# Fitting a nanobody to a helical patch on an RNA-binding protein

Hydrocarbon surfaces and charged groups ask different things of a binder: the former need a close fit, while the latter resist losing their water. This site on an RNA-binding protein presented both, with leucine, isoleucine, valine and phenylalanine lying near a glutamate. All structures and binding effects described here were computed, and none was measured.

Target sequence: MKLELIQALGHAAEGQTVGWIGNRWKEIGDDFLFAHKVCGDIPGIAICKANGREEISFHNGGRLVFLTPHRSRGFSLDRAYIPVRASEELLSSILPALDTTGGPVIAY

Starting nanobody: EVQLVESGGGLVQAGGSLRLSCAASGSLSNVAFMGWYRQAPGKQRVVVASIDTDGEAYYSNSVKGRFTISRDNAKNTVYLQMNSLKPEDTAVYYCWLLDLGTGEYWGQGTQVTVSS

In silico complex, binder last:
């Protein structure tokens, strides 16, 4: 179900830095392709397809960042979407990104 | 400025049907999704259905098979056909739209009440 991904795009379009997180890239690669399809030809939206840096960037500074525990991290996230079966590795690596914002974690 | 105008709510017996409509107007650029959320008394507002510009529809599990979302892109209007209504569907239904250039917008909500 992609309803949570659509919600995440909405928050990013509003200007938030939003993390879409999977235990492994295989779990979220199709989600990135969906976001790319939706956003790909819209002026003011930039798409980074670089391995380990997949993201959708909005003109207002909002971003939807696609993350796994083993990918480059250094984000302060306003909210994070994690799989229902998030691993301990995922939680320990990603949750600190929310420390500054105190933002919500949503299971997908 | 964007404005969403909902219509079609009301009182209906269980097993009945309602059709909601929502028309969007204003400074819109890229309306990527339109849809419906609902909020039952004492509960969070939750997504019911959304539809993209290509007409691809996405439904929550609780309404799949009973509700149909559709969209008229020329009118910037979204519809929700609600069939086989249950008392559990009783809620305020909010029209919602995502314009990728300007963000999210919400309607004021319309009450749907399903009696036993």
């Amino acid at each position: 179900m992609k309803l949570e991904l659509i919600q995440a795009l909405g928050h990013a379009a509003e200007g938030q830095t939003v993390g879409w997180i999977g235990n492994r890239w295989k779990e979220i690669g199709d989600d990135f392709l969906f976001a790319h399809k939706v956003c790909g030809d819209i002026p003011g939206i930039a798409i980074c397809k670089a391995n380990g840096r997949e993201e959708i960037s909005f003109h207002n500074g909002g971003r939807l960042v696609f993350l796994t525990p083993h990918r480059s991290r250094g984000f302060s996230l306003d909210r994070a979407y994690i799989p229902v079966r998030a691993s301990e590795e995922l939680l320990s690596s990603i949750l600190p990104a929310l420390d500054t914002t105190g933002g919500p974690v949503i299971a997908y | 400025e964007v404005q969403l105008v909902e219509s079609g709510g009301g009182l209906v017996q269980a097993g009945g049907s309602l059709r909601l409509s929502c028309a969007a107007s204003g400074s819109l650029s890229n309306v990527a999704f339109m849809g419906w959320y609902r909020q039952a008394p004492g509960k969070q507002r939750v997504v019911v259905a959304s539809i993209d510009t290509d007409g691809e529809a996405y439904y929550s599990n609780s309404v799949k098979g009973r509700f149909t979302i559709s969209r008229d892109n020329a009118k910037n209007t979204v519809y929700l056909q609600m069939n086989s209504l249950k008392p559990e569907d009783t809620a305020v239904y909010y029209c919602w739209l995502l314009d990728l250039g300007t963000g999210e917008y919400w309607g004021q909500g319309t009450q749907v009440t399903v009696s036993s």

Residues are numbered sequentially along each chain, without an antibody numbering scheme. Each round mutated the parent sequence, meaning the best design up to that point.

## CDR3 and the aromatic face

Round 1 tested p.Leu100Gly in CDR3, where the leucine rested against target Ile42. Introducing it lowered the predicted affinity, and no reliable binding pose emerged. Glycine probably gave up useful hydrophobic surface and loosened the loop.

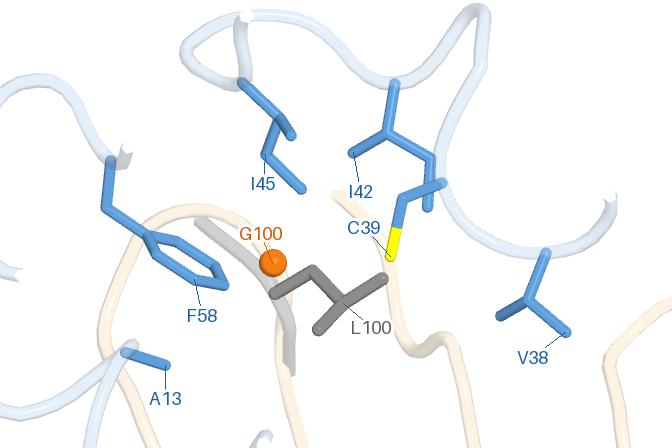
p.Leu100Gly near target Val38, Cys39 and Ile42, with the old side chain gray, the new one orange and target residues blue. The close-ups each come from a single predicted structure, whose polar contacts are dashed; the text goes by what most predictions agree on, which may be fewer bonds.

Round 2 made p.Tyr59Ile in CDR2, whose tyrosine only grazed target Met1 and Leu3. The computed result was a gain in affinity, and this became the parent sequence. Isoleucine still only brushed Leu3, while binder Leu100 gained contact with target Cys39. A smaller aliphatic residue may have helped the binder settle, though the local contacts did not explain the gain.

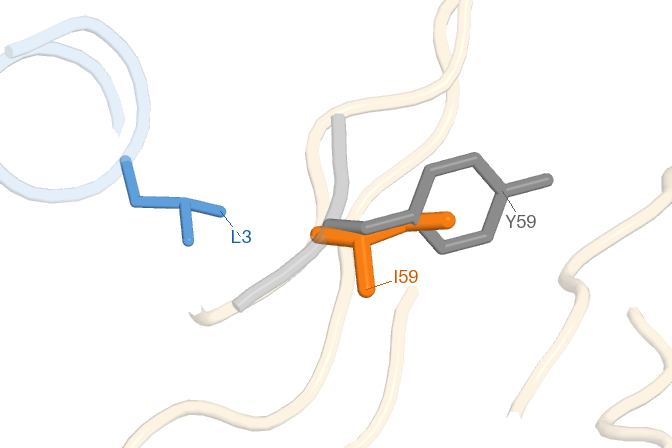
p.Tyr59Ile beside target Leu3.

Round 3 tried p.Tyr58Phe at the neighboring CDR2 tyrosine, which lay against target Lys2, Leu3, Ile6 and Phe34. The substitution sharply reduced predicted affinity. Phenylalanine kept only Leu3, and binder Glu104 stopped packing against target Glu14. A new salt bridge from binder Asp54 to target Lys37 did not compensate. The hydroxyl apparently mattered, although no hydrogen bond to the target accounted for it.

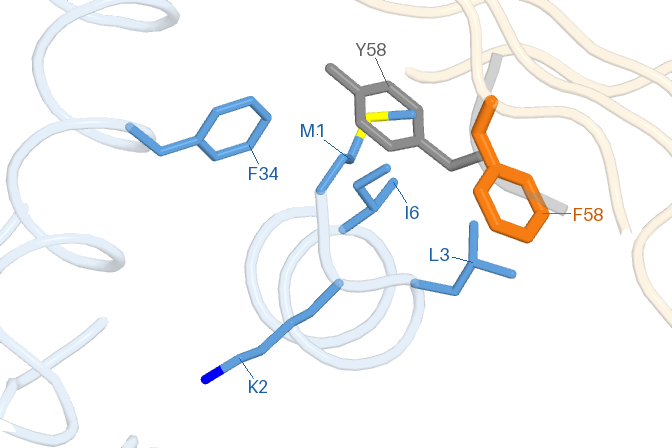
p.Tyr58Phe among target Lys2, Leu3, Ile6 and Phe34.

Round 4 examined p.Phe33Tyr in CDR1, where the ring nestled among target Ile6, Phe34 and Val38. Modelled recognition was far poorer, and the variant could not be placed with confidence. These nonpolar neighbors probably offered a hydroxyl neither room nor a partner.

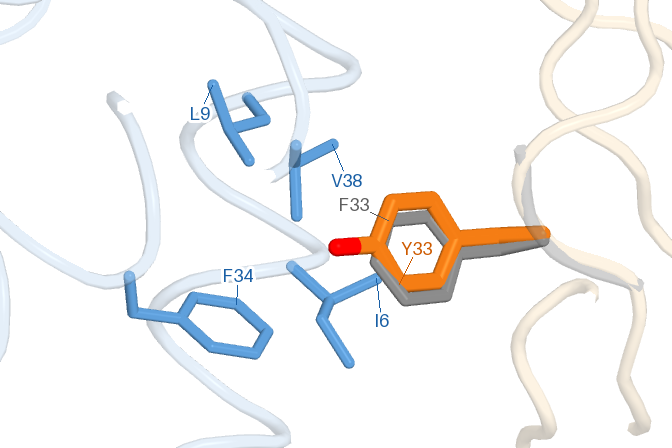
p.Phe33Tyr laid onto the earlier design's pose, near target Ile6, Phe34 and Val38.

## Along the helix from Leu3 to Glu14

Round 5 evaluated p.Glu104Arg in CDR3. The glutamate touched target Gly10 and Glu14 and made a backbone hydrogen bond to Glu14, bringing like charges close together. The result was a looser predicted binder. Arginine kept the packing and formed a salt bridge with Glu14, but the backbone bond disappeared. The ion pair may not have repaid the cost of ordering and dehydrating a long, charged side chain.

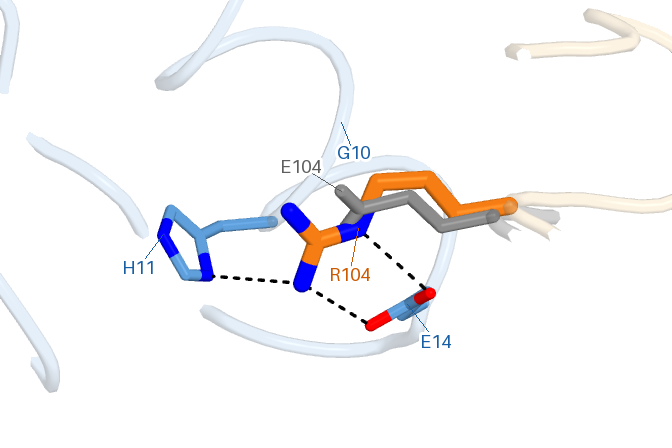
p.Glu104Arg near target Gly10, His11 and Glu14.

Round 6 applied p.Tyr58Glu to the ring covering target Lys2, Leu3, Ile6 and Phe34. Introducing it greatly lowered the expected affinity and left the pose uncertain. A carboxylate was presumably a poor cover for this mostly nonpolar patch, even with a lysine nearby.

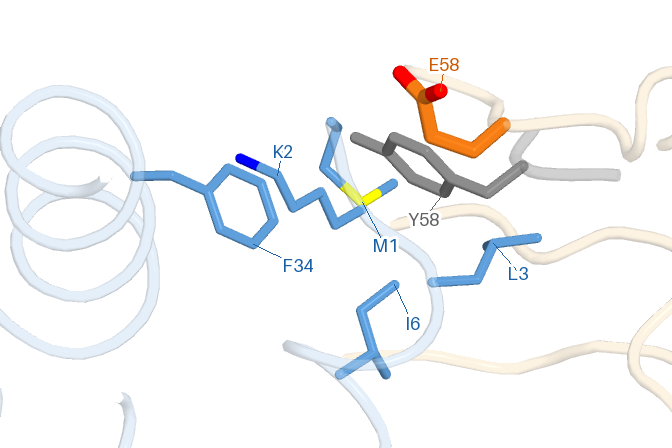
p.Tyr58Glu with target Lys2, Leu3, Ile6 and Phe34.

Round 7 brought p.Leu98Asn to CDR3, where leucine sat against target Leu9 and Gly10. The prediction read as a large loss of affinity, with no dependable complex. Glycine leaves a shallow hollow on a helix, which leucine probably filled better than a polar amide could.

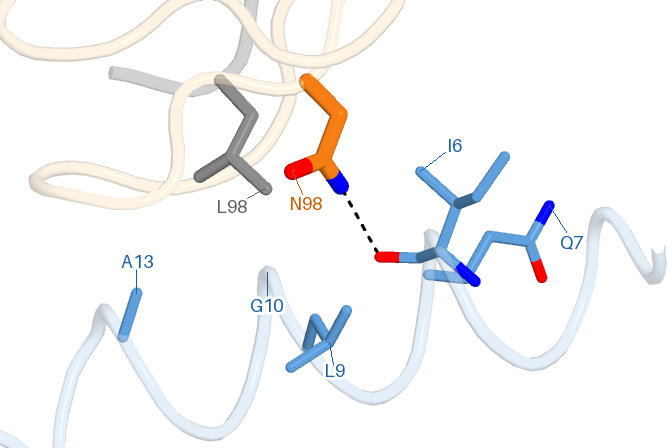
p.Leu98Asn facing target Leu9 and Gly10.

Round 8 tested p.Gly103Leu at a CDR3 glycine that skimmed target Ala13 and Glu14. The substitution severely reduced computed affinity, and no convincing pose was found. Leucine may have crowded the helix, or the loop may have needed a backbone shape that glycine adopts more easily.

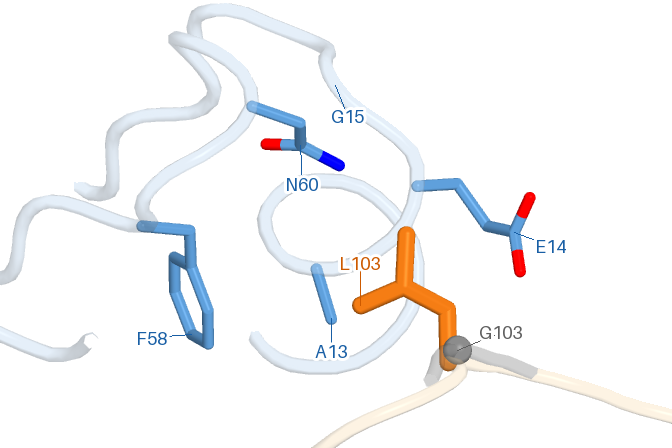
p.Gly103Leu laid onto the earlier design's pose, near target Ala13 and Glu14.

Round 9 made p.Ile59Leu, where isoleucine lightly touched target Leu3. Predicted recognition was intact but no better, so the parent sequence stayed. Leucine touched Leu3 just as lightly, although binder Leu100 lost target Cys39. Branching appeared to matter little at this edge.

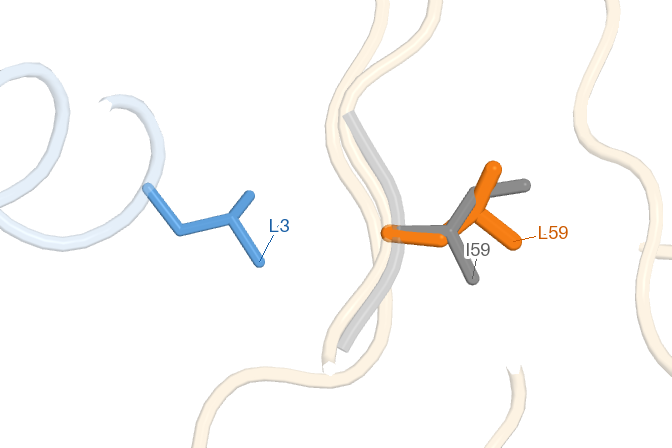
p.Ile59Leu beside target Leu3.

## Glu14 and the Ile42 patch

Round 10 evaluated p.Glu104Gln, replacing the acid that lay against target Gly10 and Glu14. The result was a tighter predicted binder, which became the parent sequence. Glutamine preserved the packing and hydrogen-bonded to Glu14. It probably relieved the repulsion while keeping glutamate's size, which arginine had not done.

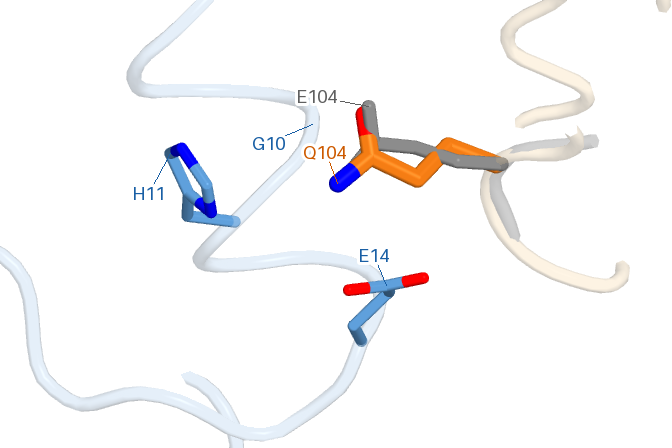
p.Glu104Gln near target Gly10, His11 and Glu14.

Round 11 put p.Gln104Tyr in place of that amide and its bond to target Glu14. Introducing it lowered predicted affinity steeply, and the binding arrangement became unclear. A rigid ring was probably too bulky to lie where glutamine had.

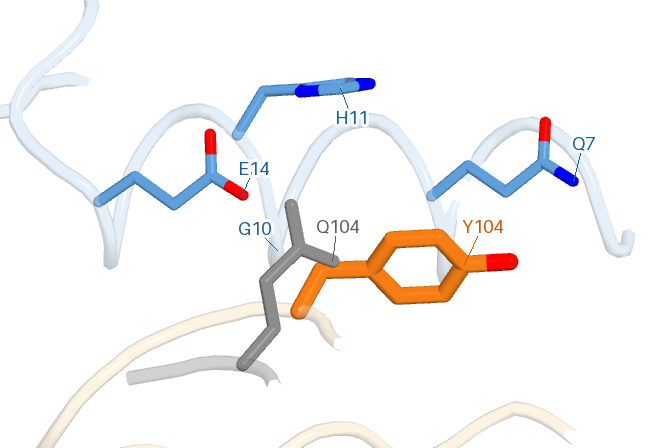
p.Gln104Tyr near target Gly10, His11 and Glu14.

Round 12 tried p.Leu100Ile, with the leucine now touching target Val38, Cys39 and Ile42. The prediction showed no real difference, and leucine was retained. Isoleucine kept those neighbors and also reached target Ile45 and Phe58. Either isomer seemed to supply enough hydrophobic bulk, and the wider reach brought no evident benefit.

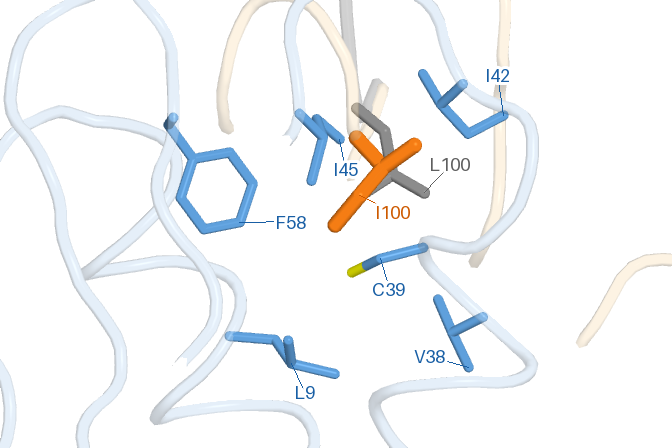
p.Leu100Ile among target Val38, Cys39, Ile42, Ile45 and Phe58.

## The Leu3 patch and the CDR3 tip

Round 13 repeated p.Tyr58Phe in the current parent sequence, where tyrosine still covered target Lys2, Leu3, Ile6 and Phe34. The substitution again reduced modelled affinity greatly. This time phenylalanine kept all those neighbors, but binder Leu100 lost target Val38 and Cys39. The hydroxyl may have helped orient the whole binder, since local packing could not explain the drop.

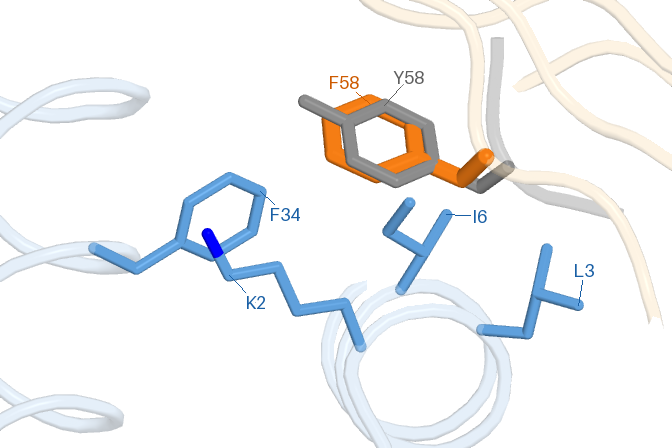
p.Tyr58Phe against target Lys2, Leu3, Ile6 and Phe34.

Round 14 examined p.Tyr58Gln at the same ring and target patch. Predicted recognition was much poorer. Glutamine reached only target Met1 and Leu3, while binder Gln104 switched to bonding target Glu14 through the backbone. Polarity alone apparently could not replace a broad aromatic face.

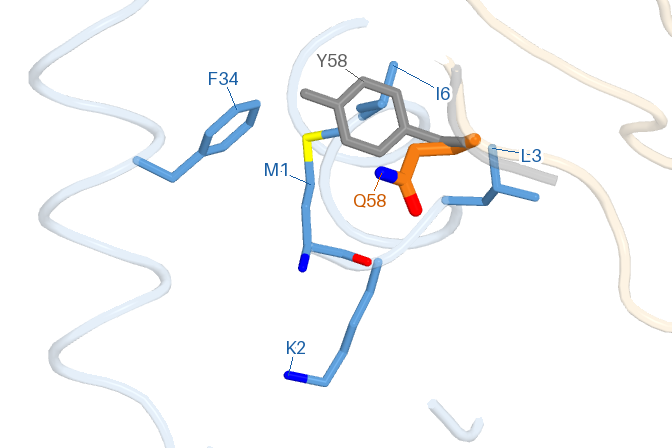
p.Tyr58Gln near target Met1, Leu3, Ile6 and Phe34.

Round 15 evaluated p.Ile59Trp at the marginal contact with target Leu3. The result was a looser predicted binder. Tryptophan still only grazed Leu3, so its bulk bought no packing. Together with the starting tyrosine, it suggested that large rings suited this position less than aliphatic chains did.

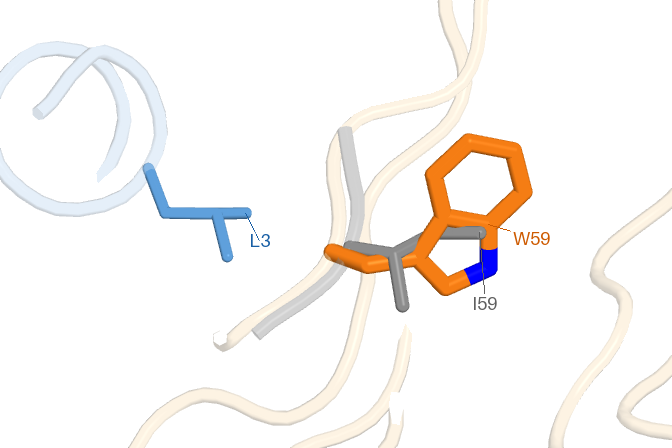
p.Ile59Trp beside target Leu3.

Round 16 applied p.Leu98Gln to the leucine facing target Leu9 and Gly10. Introducing it cut the expected affinity drastically and yielded no trustworthy pose. Both the shorter and the longer amide had now fared badly, pointing to polarity as the likely problem.

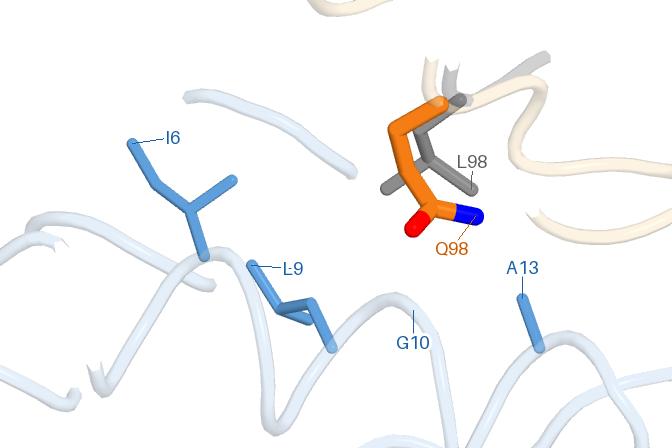
p.Leu98Gln facing target Leu9 and Gly10.

Round 17 made p.Gly101Thr at a CDR3 glycine with no persistent target contact. The computed result was a gain in affinity, and the mutation joined the parent sequence. Threonine just brushed target Ile42, and binder Gln104 gained a backbone hydrogen bond to target Glu14. With so little direct contact, the branched side chain may have helped by stiffening the loop.

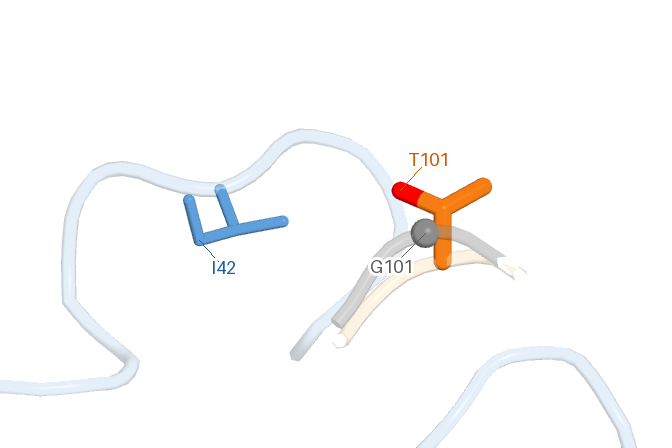
p.Gly101Thr beside target Ile42.

Round 18 tested p.Tyr58Lys at the tyrosine spanning target Lys2, Leu3, Ile6 and Phe34. The substitution strongly reduced predicted affinity. Lysine touched only target Met1 and Leu3. Its slender, charged chain probably could not cover Ile6 and Phe34 as the ring had.

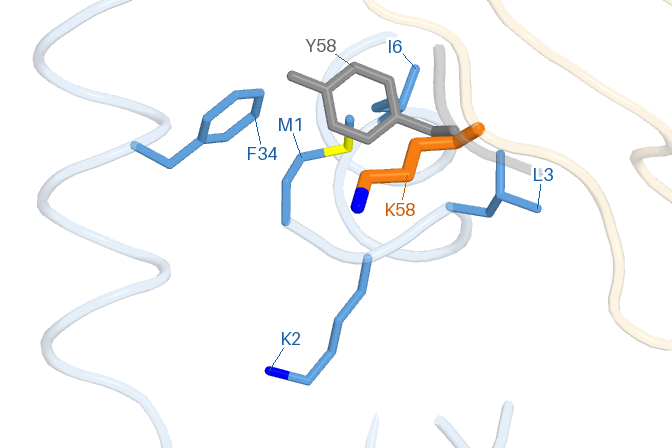
p.Tyr58Lys near target Met1, Leu3, Ile6 and Phe34.

## The whole interface

The best design carried p.Tyr59Ile + p.Gly101Thr + p.Glu104Gln. It was predicted to bind far better than the starting nanobody, with moderate confidence in the modelled interface.

Final nanobody: EVQLVESGGGLVQAGGSLRLSCAASGSLSNVAFMGWYRQAPGKQRVVVASIDTDGEAYISNSVKGRFTISRDNAKNTVYLQMNSLKPEDTAVYYCWLLDLTTGQYWGQGTQVTVSS

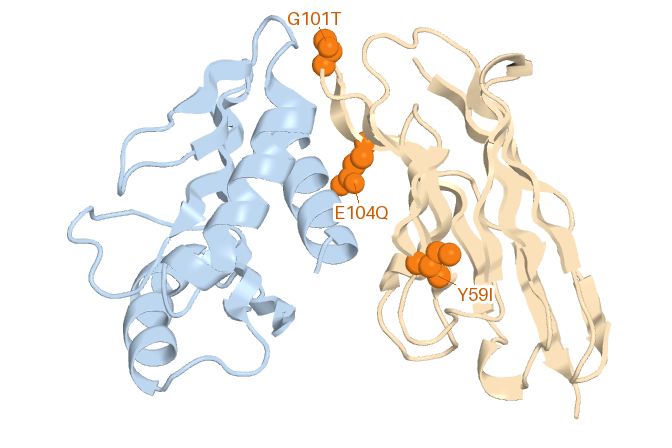
The final complex, with the target pale blue, the binder pale orange and side chains that differ from the start as orange spheres.

The predictions favored a largely nonpolar binding face. It was carried by binder Tyr58 over target Lys2, Leu3, Ile6 and Phe34, binder Phe33 against target Ile6, Phe34 and Val38, and binder Leu98 on target Leu9 and Gly10. Leucine or isoleucine at binder position 100 covered the patch around target Ile42. Binder Asn30, Val47 and Trp96 also made contact but were never varied.

Around that core, the predictions preferred a medium aliphatic residue at binder position 59, threonine at 101, glycine at 103, and neutral glutamine at 104 opposite target Glu14. They argued against every tested replacement of Tyr58, a hydroxyl at 33, large rings at 59, amides at 98, glycine at 100, leucine at 103, and either charge or a bulky ring at 104.